# A minibinder against a Streptomyces SUKH-4 immunity protein

A phenylalanine on one of the target's strands marks this binding site, with other hydrophobic side chains and several acidic loop residues nearby. The target is the SUKH-4 immunity protein of a Streptomyces toxin-antitoxin system, and the binder is a helical miniprotein of 90 residues. All structures and binding outcomes here are computed predictions, and none comes from an experiment.

Target sequence: MSDSGGSLVTRSTGDLVGTMEAVGFSDVDDAEPLADGWLQVEFADFGRHSAQALVRRTGAPVVMVSYLDSDLGFVEAALPGGGGWTGLLNPELAESYEIGPDEFPVGPAVAGAAAWSAAAGLVGDEALVRRAFTEHADFAEWLFPVLLAGLGIPGAELP

Starting binder: SDEEVDELTDEEIEERADKLFEKLYKILSHFGFHESFVKYLKRLRRELEEALREGGGLSRKQRRYKRLLLAKVKEYLPEDEVRRRRGGRR

Predicted starting complex, target first:
């Protein structure tokens, strides 16, 4: 599945799909329930708005990934009170896109993820988060579940 | 991959080329990686030009896709990079 768009995980407080469409996400699939009110939603593209734009509409923590041809996963996360973090899935392939090792430092991404999980009321797993941001996979999409498990998202399944 | 292009219609080939750069531009611009985007485009331009010049082993659809990608690369590069690269041509 090259050119797969992206995936977004958040805790529902209303019409998530409709809100995603309103902020500019396109080809938004039906939400898949995880656990404890957490939902996962696939989409073919994301709008000009960010995870922060969706958080401002919903008031719930958001983590999302945008895939580039299944090679890389660009992760973005945000919180209702402001702040956020970014990270890169499948970084071994970053050089093929002229993205250097300092563009997505693993340490800051792991620290940001831990803070995000704590603020969202979740118990994270630093080793899984670090694994998600350092491991190579045939498809970047295979690493997002590892990240979600590392963030402590209820109902996220390790492959 | 080049082989996947052979299975697409001409319209799908054009759509695929258009979507690739829109997505790449959106992602890299969003994360502030404009320098990486330009470097990638310059490398891709060189690779596409070499592949089209050699021509060996490319199907009609693969050649069309590469021509479309090359046109898109030139559209996204800064004007001074598209017009002329500094070198011995002066």
């Amino acid at each position: 599945m090259s050119d797969s768009g992206g995936s977004l995980v958040t805790r529902s407080t209303g019409d998530l799909v409709g809100t995603m469409e309103a902020v500019g996400f396109s080809d938004v699939d039906d939400a898949e329930p995880l656990a404890d009110g957490w939902l996962q939603v696939e989409f073919a593209d994301f709008g000009r708005h960010s995870a922060q734009a969706l958080v401002r509409r919903t008031g719930a923590p958001v983590v999302m990934v945008s895939y580039l041809d299944s090679d890389l996963g660009f992760v973005e996360a945000a919180l209702p009170g402001g702040g956020g973090w970014t990270g890169l899935l499948n970084p071994e392939l970053a050089e093929s896109y002229e993205i250097g090792p300092d563009e997505f430092p693993v340490g800051p991404a792991v620290a940001g993820a831990a803070a995000w999980s704590a603020a969202a009321g979740l118990v994270g797993d630093e080793a899984l988060v670090r694994r998600a941001f350092t491991e190579h996979a045939d498809f970047a999409e295979w690493l997002f579940p590892v990240l979600l498990a590392g963030l402590g998202i209820p109902g996220a399944e390790l492959p | 991959s080049d082989e996947e292009v052979d299975e697409l219609t001409d319209e799908e080939i054009e759509e695929r080329a258009d979507k690739l750069f829109e997505k790449l531009y959106k992602i890299l611009s969003h994360f502030g990686f404009h320098e990486s985007f330009v470097k990638y485009l310059k490398r891709l331009r060189r690779e596409l030009e070499e592949a089209l010049r050699e021509g060996g082993g490319l199907s009609r659809k693969q050649r069309r896709y590469k021509r479309l990608l090359l046109a898109k690369v030139k559209e996204y590069l800064p004007e001074d990079e598209v017009r002329r690269r500094r070198g011995g041509r002066r």

Each design makes one mutation in the template, meaning the best binder so far.

## Helix 3 and the loop before it

Design 1. How does Tyr40Ser alter the way the binder is predicted to recognise the target?

Result: Predicted recognition worsens. In the template, Tyr40 on helix 3 rests against the target's Tyr97 and Glu98. With serine, the binder cannot be placed reliably on the target, which suggests that the large ring helps to seat it.

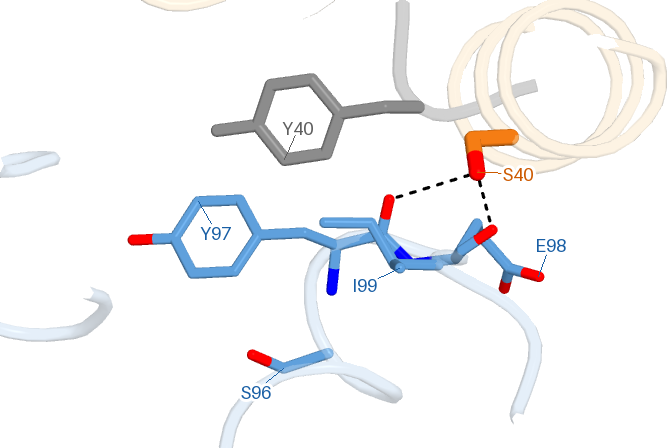
Tyr40Ser is shown with the old side chain in gray, the new one in orange, and target residues Ser96, Tyr97, Glu98 and Ile99 in blue. Only one of the repeated predictions is pictured each time, with dashes for its possible hydrogen bonds; the description keeps to bonds found in a majority of the models.

Design 2. Is Tyr40Glu an upgrade over the template for predicted binding?

Result: No, it is a predicted downgrade. Again no dependable binding arrangement emerges. Glutamate removes the ring and would bring negative charge near the target's Glu98, although the serine design suggests that losing the ring is costly enough.

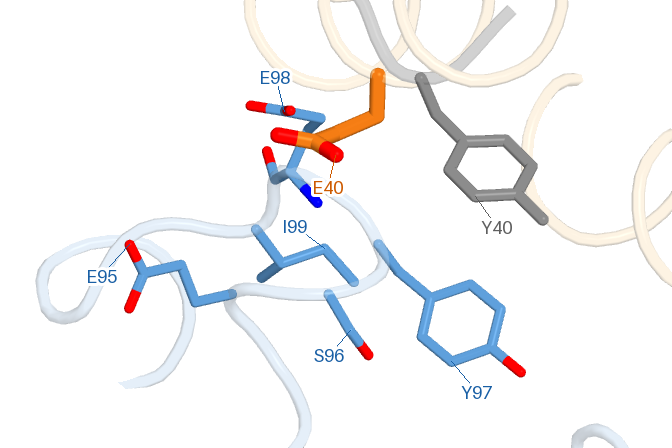
Tyr40Glu is laid onto the template's pose beside target residues Glu95 to Ile99.

Design 3. Rate Phe33Leu for predicted binding: helps, hurts, or neutral?

Result: It helps, by a large predicted margin. Phe33, in the binder's loop between helices 2 and 3, touches the target's Glu103 and Phe104. Leucine keeps both partners and adds the target's Ile99. The binder's Ser36 also settles against target residues Glu98 and Ile99, while its Tyr40 loses contact with Glu98. A smaller, branched hydrophobic side chain probably fits this spot better than a flat ring. Phe33Leu is carried into the template.

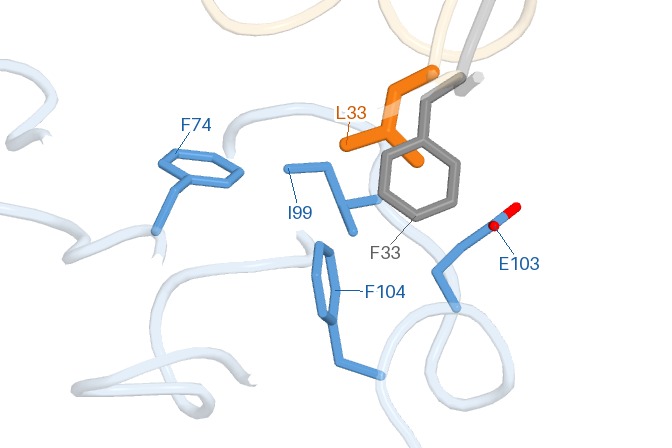
Phe33Leu is shown with target residues Phe74, Ile99, Glu103 and Phe104.

Design 4. Is the Lys39Arg variant expected to bind less or more avidly than the template?

Result: About equally avidly, by prediction. Lys39 on helix 3 lies against the target's Glu98, and arginine adds a hydrogen bond to that residue's backbone. The binder's Tyr40 regains its packing with Glu98 as Ser36 loses its own, so the changes may offset one another. The template keeps lysine.

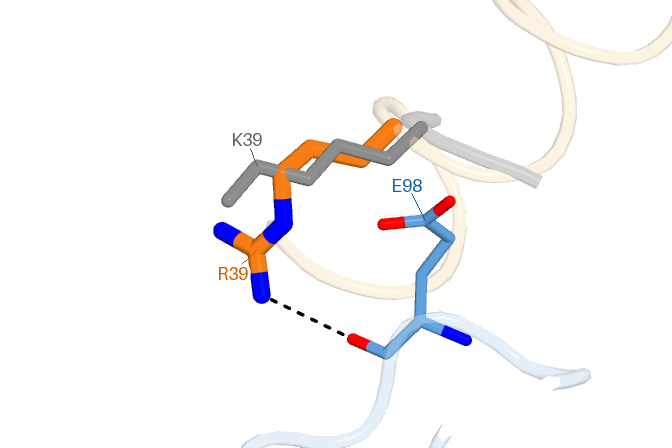
Lys39Arg is shown beside the target's Glu98.

## Where helices 2 and 3 meet the target's Tyr97

Design 5. How does Leu28Tyr alter predicted recognition of the target?

Result: Predicted recognition improves. Leu28 on helix 2 contacts Phe74, the target's strand phenylalanine. Tyrosine instead meets the target's Ile99 and hydrogen-bonds to the backbone of its Tyr97. The gain plausibly comes from pairing a hydrophobic ring with a hydroxyl that can reach a backbone partner.

Helix 3 adjusts too: Tyr40 regains the target's Glu98, Ser36 loses its packing with Glu98 and Ile99, and Arg43 gives up a hydrogen bond to the target's Ser96 backbone. The template now carries Leu28Tyr/Phe33Leu.

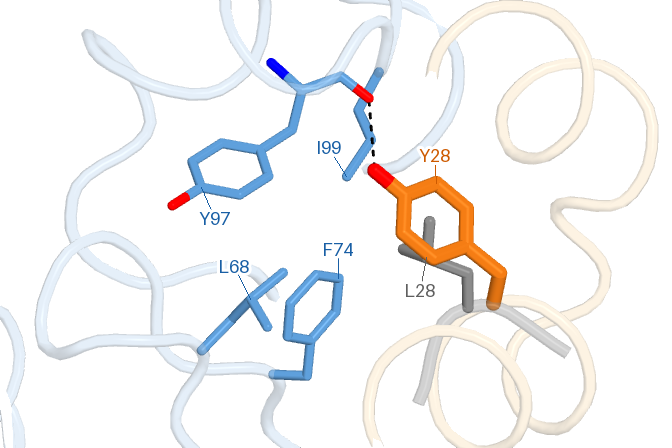
Leu28Tyr is shown with target residues Leu68, Phe74, Tyr97 and Ile99.

Design 6. Is Tyr40Arg an upgrade over the template for modelled binding?

Result: No, it is a modelled downgrade. Arginine still touches the target's Tyr97 and Glu98. On helix 2, Lys23 and Lys26 gain contacts, while His30 loses the target's Ser50. These shifts do not clearly explain the decline, but together with the serine and glutamate designs, the outcome suggests that position 40 benefits from an aromatic ring.

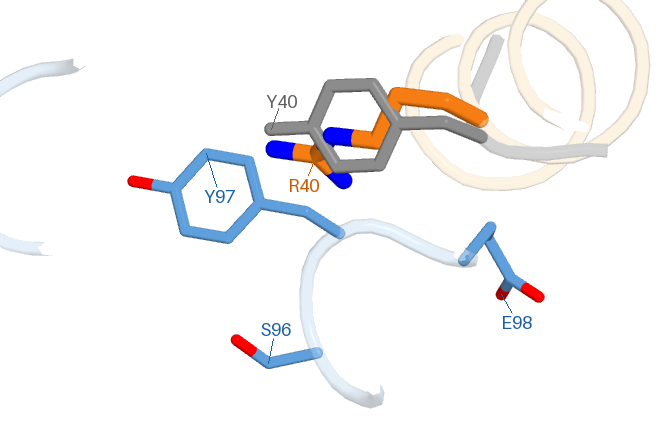
Tyr40Arg appears beside target residues Ser96, Tyr97 and Glu98.

## Polar contacts along the helices

Design 7. Does Lys26Leu help or hurt predicted binding, or is it neutral?

Result: It is predicted to be neutral. Lys26 on helix 2 forms a salt bridge with the target's Asp45, whereas leucine only grazes the neighbouring Phe46. The bridge seems to contribute little, as is common when water competes for the charges.

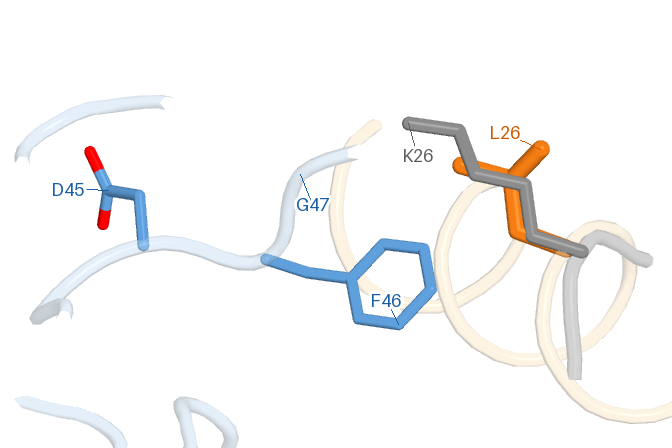
Lys26Leu is shown with target residues Asp45, Phe46 and Gly47.

Design 8. Is the His30Arg variant predicted to bind less or more avidly than the template?

Result: About equally avidly, as computed. His30 on helix 2 touches the target's Phe46, Ser50 and Glu76, and hydrogen-bonds to the last. Arginine keeps Phe46 and Ser50 but leaves Glu76, bonding to the backbone of the target's His49. One polar contact apparently substitutes for another.

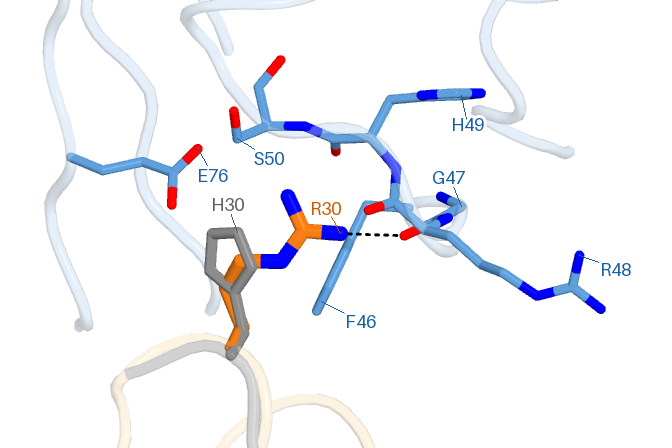
His30Arg appears with target residues Phe46 to Ser50 and Glu76.

Design 9. How does Arg43Lys alter modelled recognition?

Result: Modelled recognition is essentially unchanged. Arg43 on helix 3 bonds to the target's Glu95 backbone, touches Ser96 and Glu98, and forms a salt bridge with Glu98. Lysine stays against Glu98 without the bridge and bonds to the Ser96 backbone, while the binder's Lys26 picks up the target's Phe46. Either long, basic side chain seems adequate.

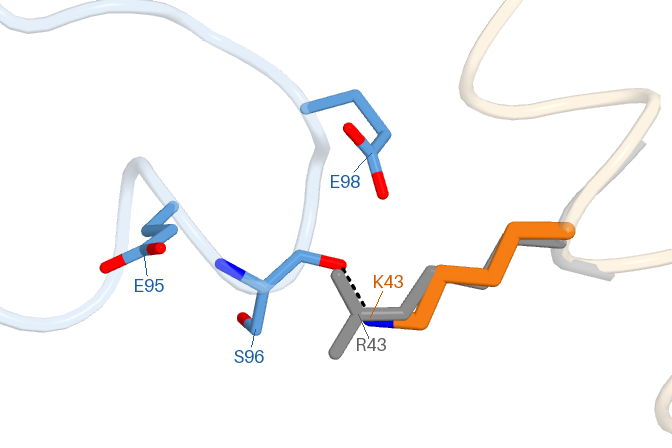
Arg43Lys is shown with target residues Glu95, Ser96 and Glu98.

Design 10. Is Lys39Gln an upgrade for predicted binding?

Result: No, it is predicted to be a sideways move. Glutamine lies against the target's Glu98 as lysine does, so the positive charge appears dispensable. Elsewhere, the binder's Lys26 gains contacts with target residues Asp45 and Phe46, and its His30 loses the target's Ser50.

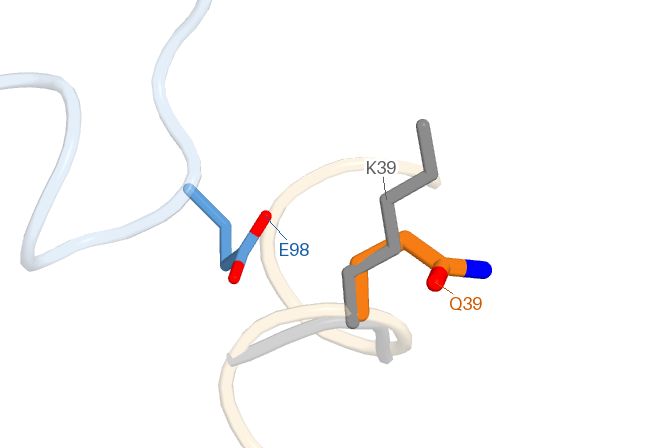
Lys39Gln appears beside the target's Glu98.

## The loop between helices 2 and 3

Design 11. Rate Leu33Arg for computed binding: helps, hurts, or neutral?

Result: It hurts, by a large computed margin. Leu33 touches the target's Ile99, Glu103 and Phe104. Arginine loses Ile99 but gains a salt bridge and a backbone hydrogen bond with Glu103. The binder's Ser36 also bonds to Glu103, and its His30 loses the target's Ser50. The new polar contacts probably cannot repay the lost packing and the cost of placing a charge beside hydrophobic residues.

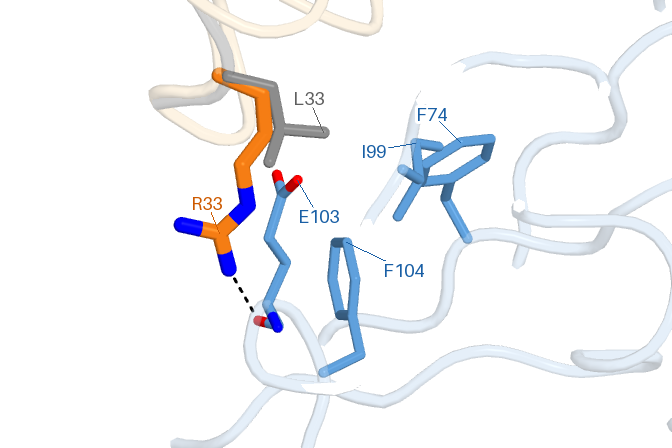
Leu33Arg is shown with target residues Phe74, Ile99, Glu103 and Phe104.

Design 12. Is the Leu33His variant expected to bind less or more avidly than the template?

Result: Less avidly, by prediction. Histidine touches and hydrogen-bonds to the target's Glu103 but loses both Ile99 and Phe104. Among other shifts, the binder's Ser36 trades its bond to the target's Glu98 backbone for one to Glu103. Of the residues tried at position 33, only leucine reaches Ile99, which may explain its advantage. It stays in the template.

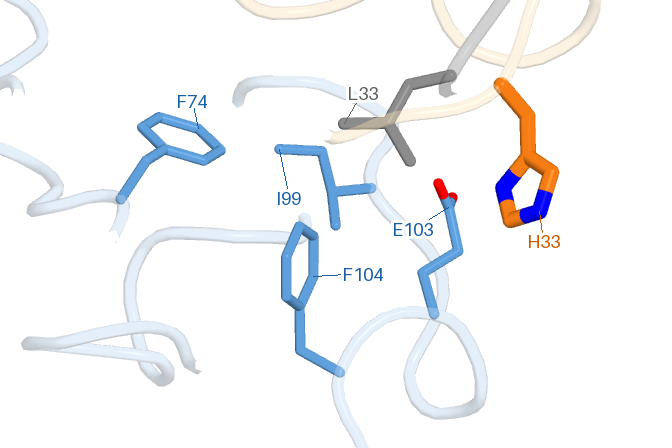
Leu33His appears with target residues Phe74, Ile99, Glu103 and Phe104.

## The face of helix 2

Design 13. How does Lys26Asn alter predicted recognition?

Result: Predicted recognition stays about the same. Asparagine replaces the salt bridge to the target's Asp45 with a hydrogen bond and touches its Gly47. The binder's Lys23 gains a bond to the target's Gly5 backbone, and its Ile27 meets the target's Ser66. As with leucine, position 26 seems not to need a charge.

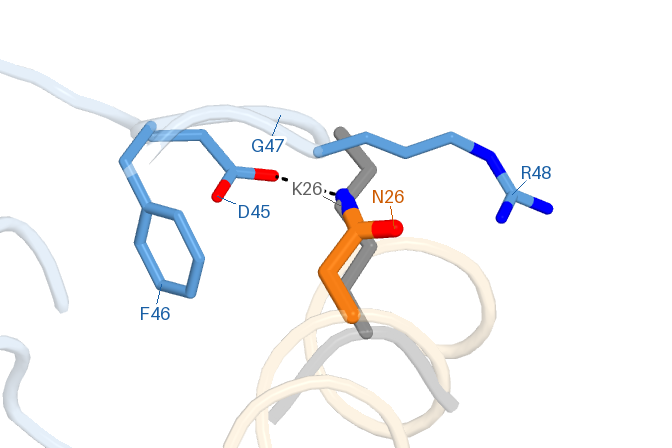
Lys26Asn is shown with target residues Asp45 to Arg48.

Design 14. Is Ile27Val an upgrade for modelled binding?

Result: No, it is a modelled sideways move. The binder's Ile27 sits against the target's Leu68 and Phe74. Valine, one carbon smaller, keeps both and also touches the target's Phe46. Either branched side chain appears to cover this hydrophobic patch.

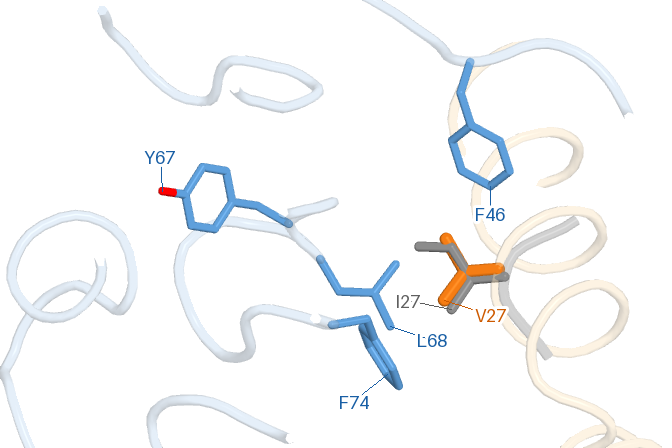
Ile27Val appears with target residues Phe46, Tyr67, Leu68 and Phe74.

## Helix 1

Design 15. Does Glu4Leu help or hurt predicted binding, or is it neutral?

Result: The prediction is neutral. Glu4 on helix 1 only brushes the target's Met1, and leucine makes no lasting contact with the target. There is probably little here to lose.

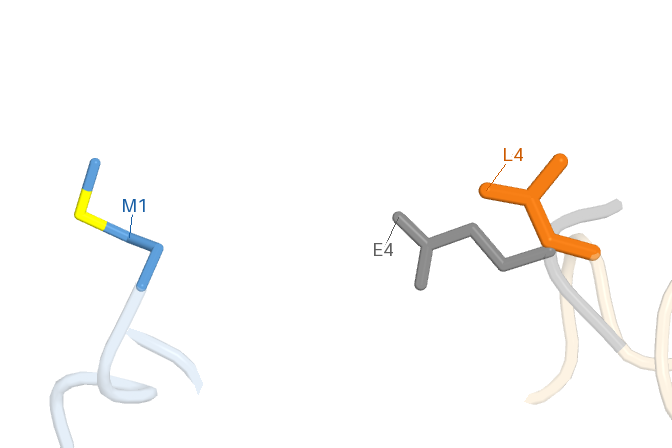
Glu4Leu is shown with the target's Met1.

Design 16. Is the Glu4Asp variant predicted to bind less or more avidly than the template?

Result: About equally avidly, as modelled. Aspartate keeps the negative charge on a shorter side chain and makes similarly faint contact with the target's Met1. This fits a position at the fringe of the interface.

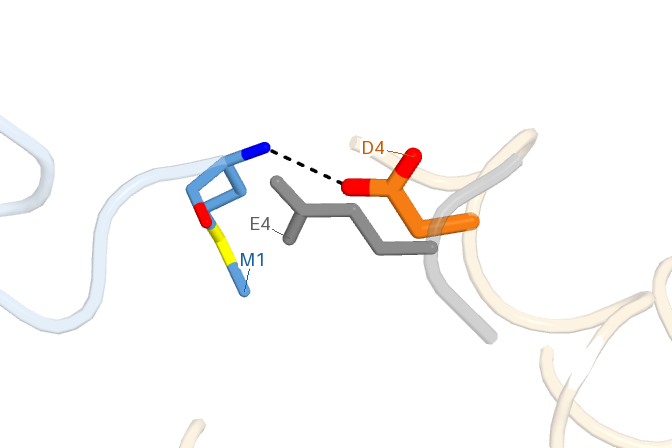
Glu4Asp appears with the target's Met1.

## Helix 3 beside the target's Glu98

Design 17. How does Lys39Arg alter predicted recognition now that the template contains Tyr28?

Result: Predicted recognition is essentially unchanged. Arginine keeps lysine's contact with the target's Glu98 and adds a backbone hydrogen bond and, this time, a salt bridge. The binder's Lys26 gains contacts with the target's Phe46, while its His30 loses the target's Ser50. The added bonds bring no clear benefit, perhaps because they replace bonds to water, and the template keeps lysine.

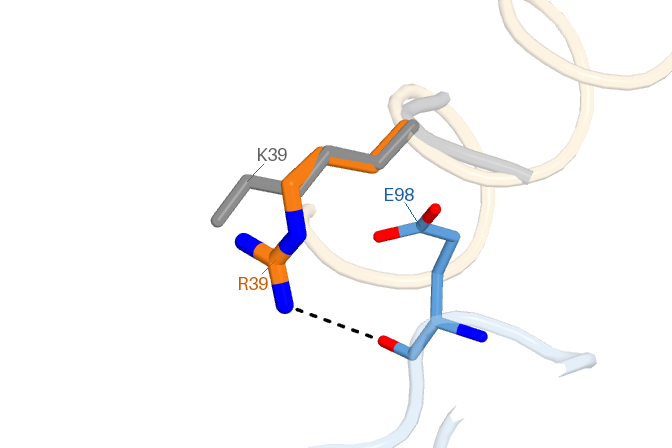
Lys39Arg is shown next to the target's Glu98.

## What the target wants from a binder

The best design overall is Leu28Tyr/Phe33Leu, which is predicted to bind far better than the start and has a confidently modelled interface.

Final binder: SDEEVDELTDEEIEERADKLFEKLYKIYSHFGLHESFVKYLKRLRRELEEALREGGGLSRKQRRYKRLLLAKVKEYLPEDEVRRRRGGRR

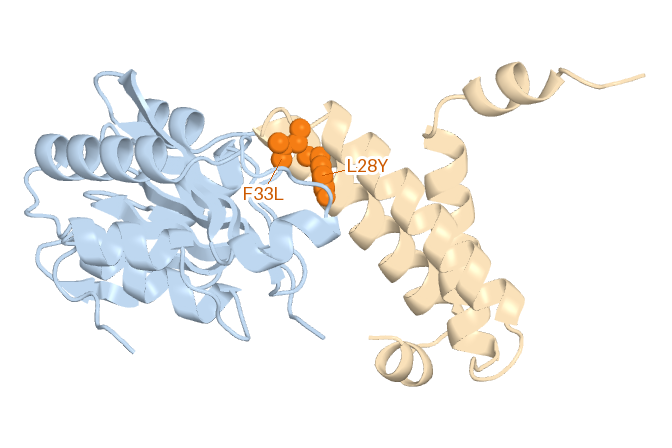
The whole final complex is shown with the target in pale blue, the binder in pale orange, and the Leu28Tyr/Phe33Leu side chains as orange spheres.

The predictions favor leucine at binder position 33, against the target's Ile99 and Phe104. They favor tyrosine at 28, where it reaches Ile99 and the Tyr97 backbone, and tyrosine at 40, against the target's Tyr97 and Glu98. The binder's Leu24, Ile27 and Phe31 cover the strand surface around the target's Leu68 and Phe74. Valine serves about as well at 27, while positions 24 and 31 are untested.

Binder positions 4, 26, 30, 39 and 43 tolerate the mutations tried, with no clear predicted gain. The predictions argue against replacing the ring at 40 with a small or charged side chain, and against phenylalanine, histidine or especially arginine at 33. Although the site is rich in acidic residues, they favor well-fitted hydrophobic and aromatic side chains over additional salt bridges.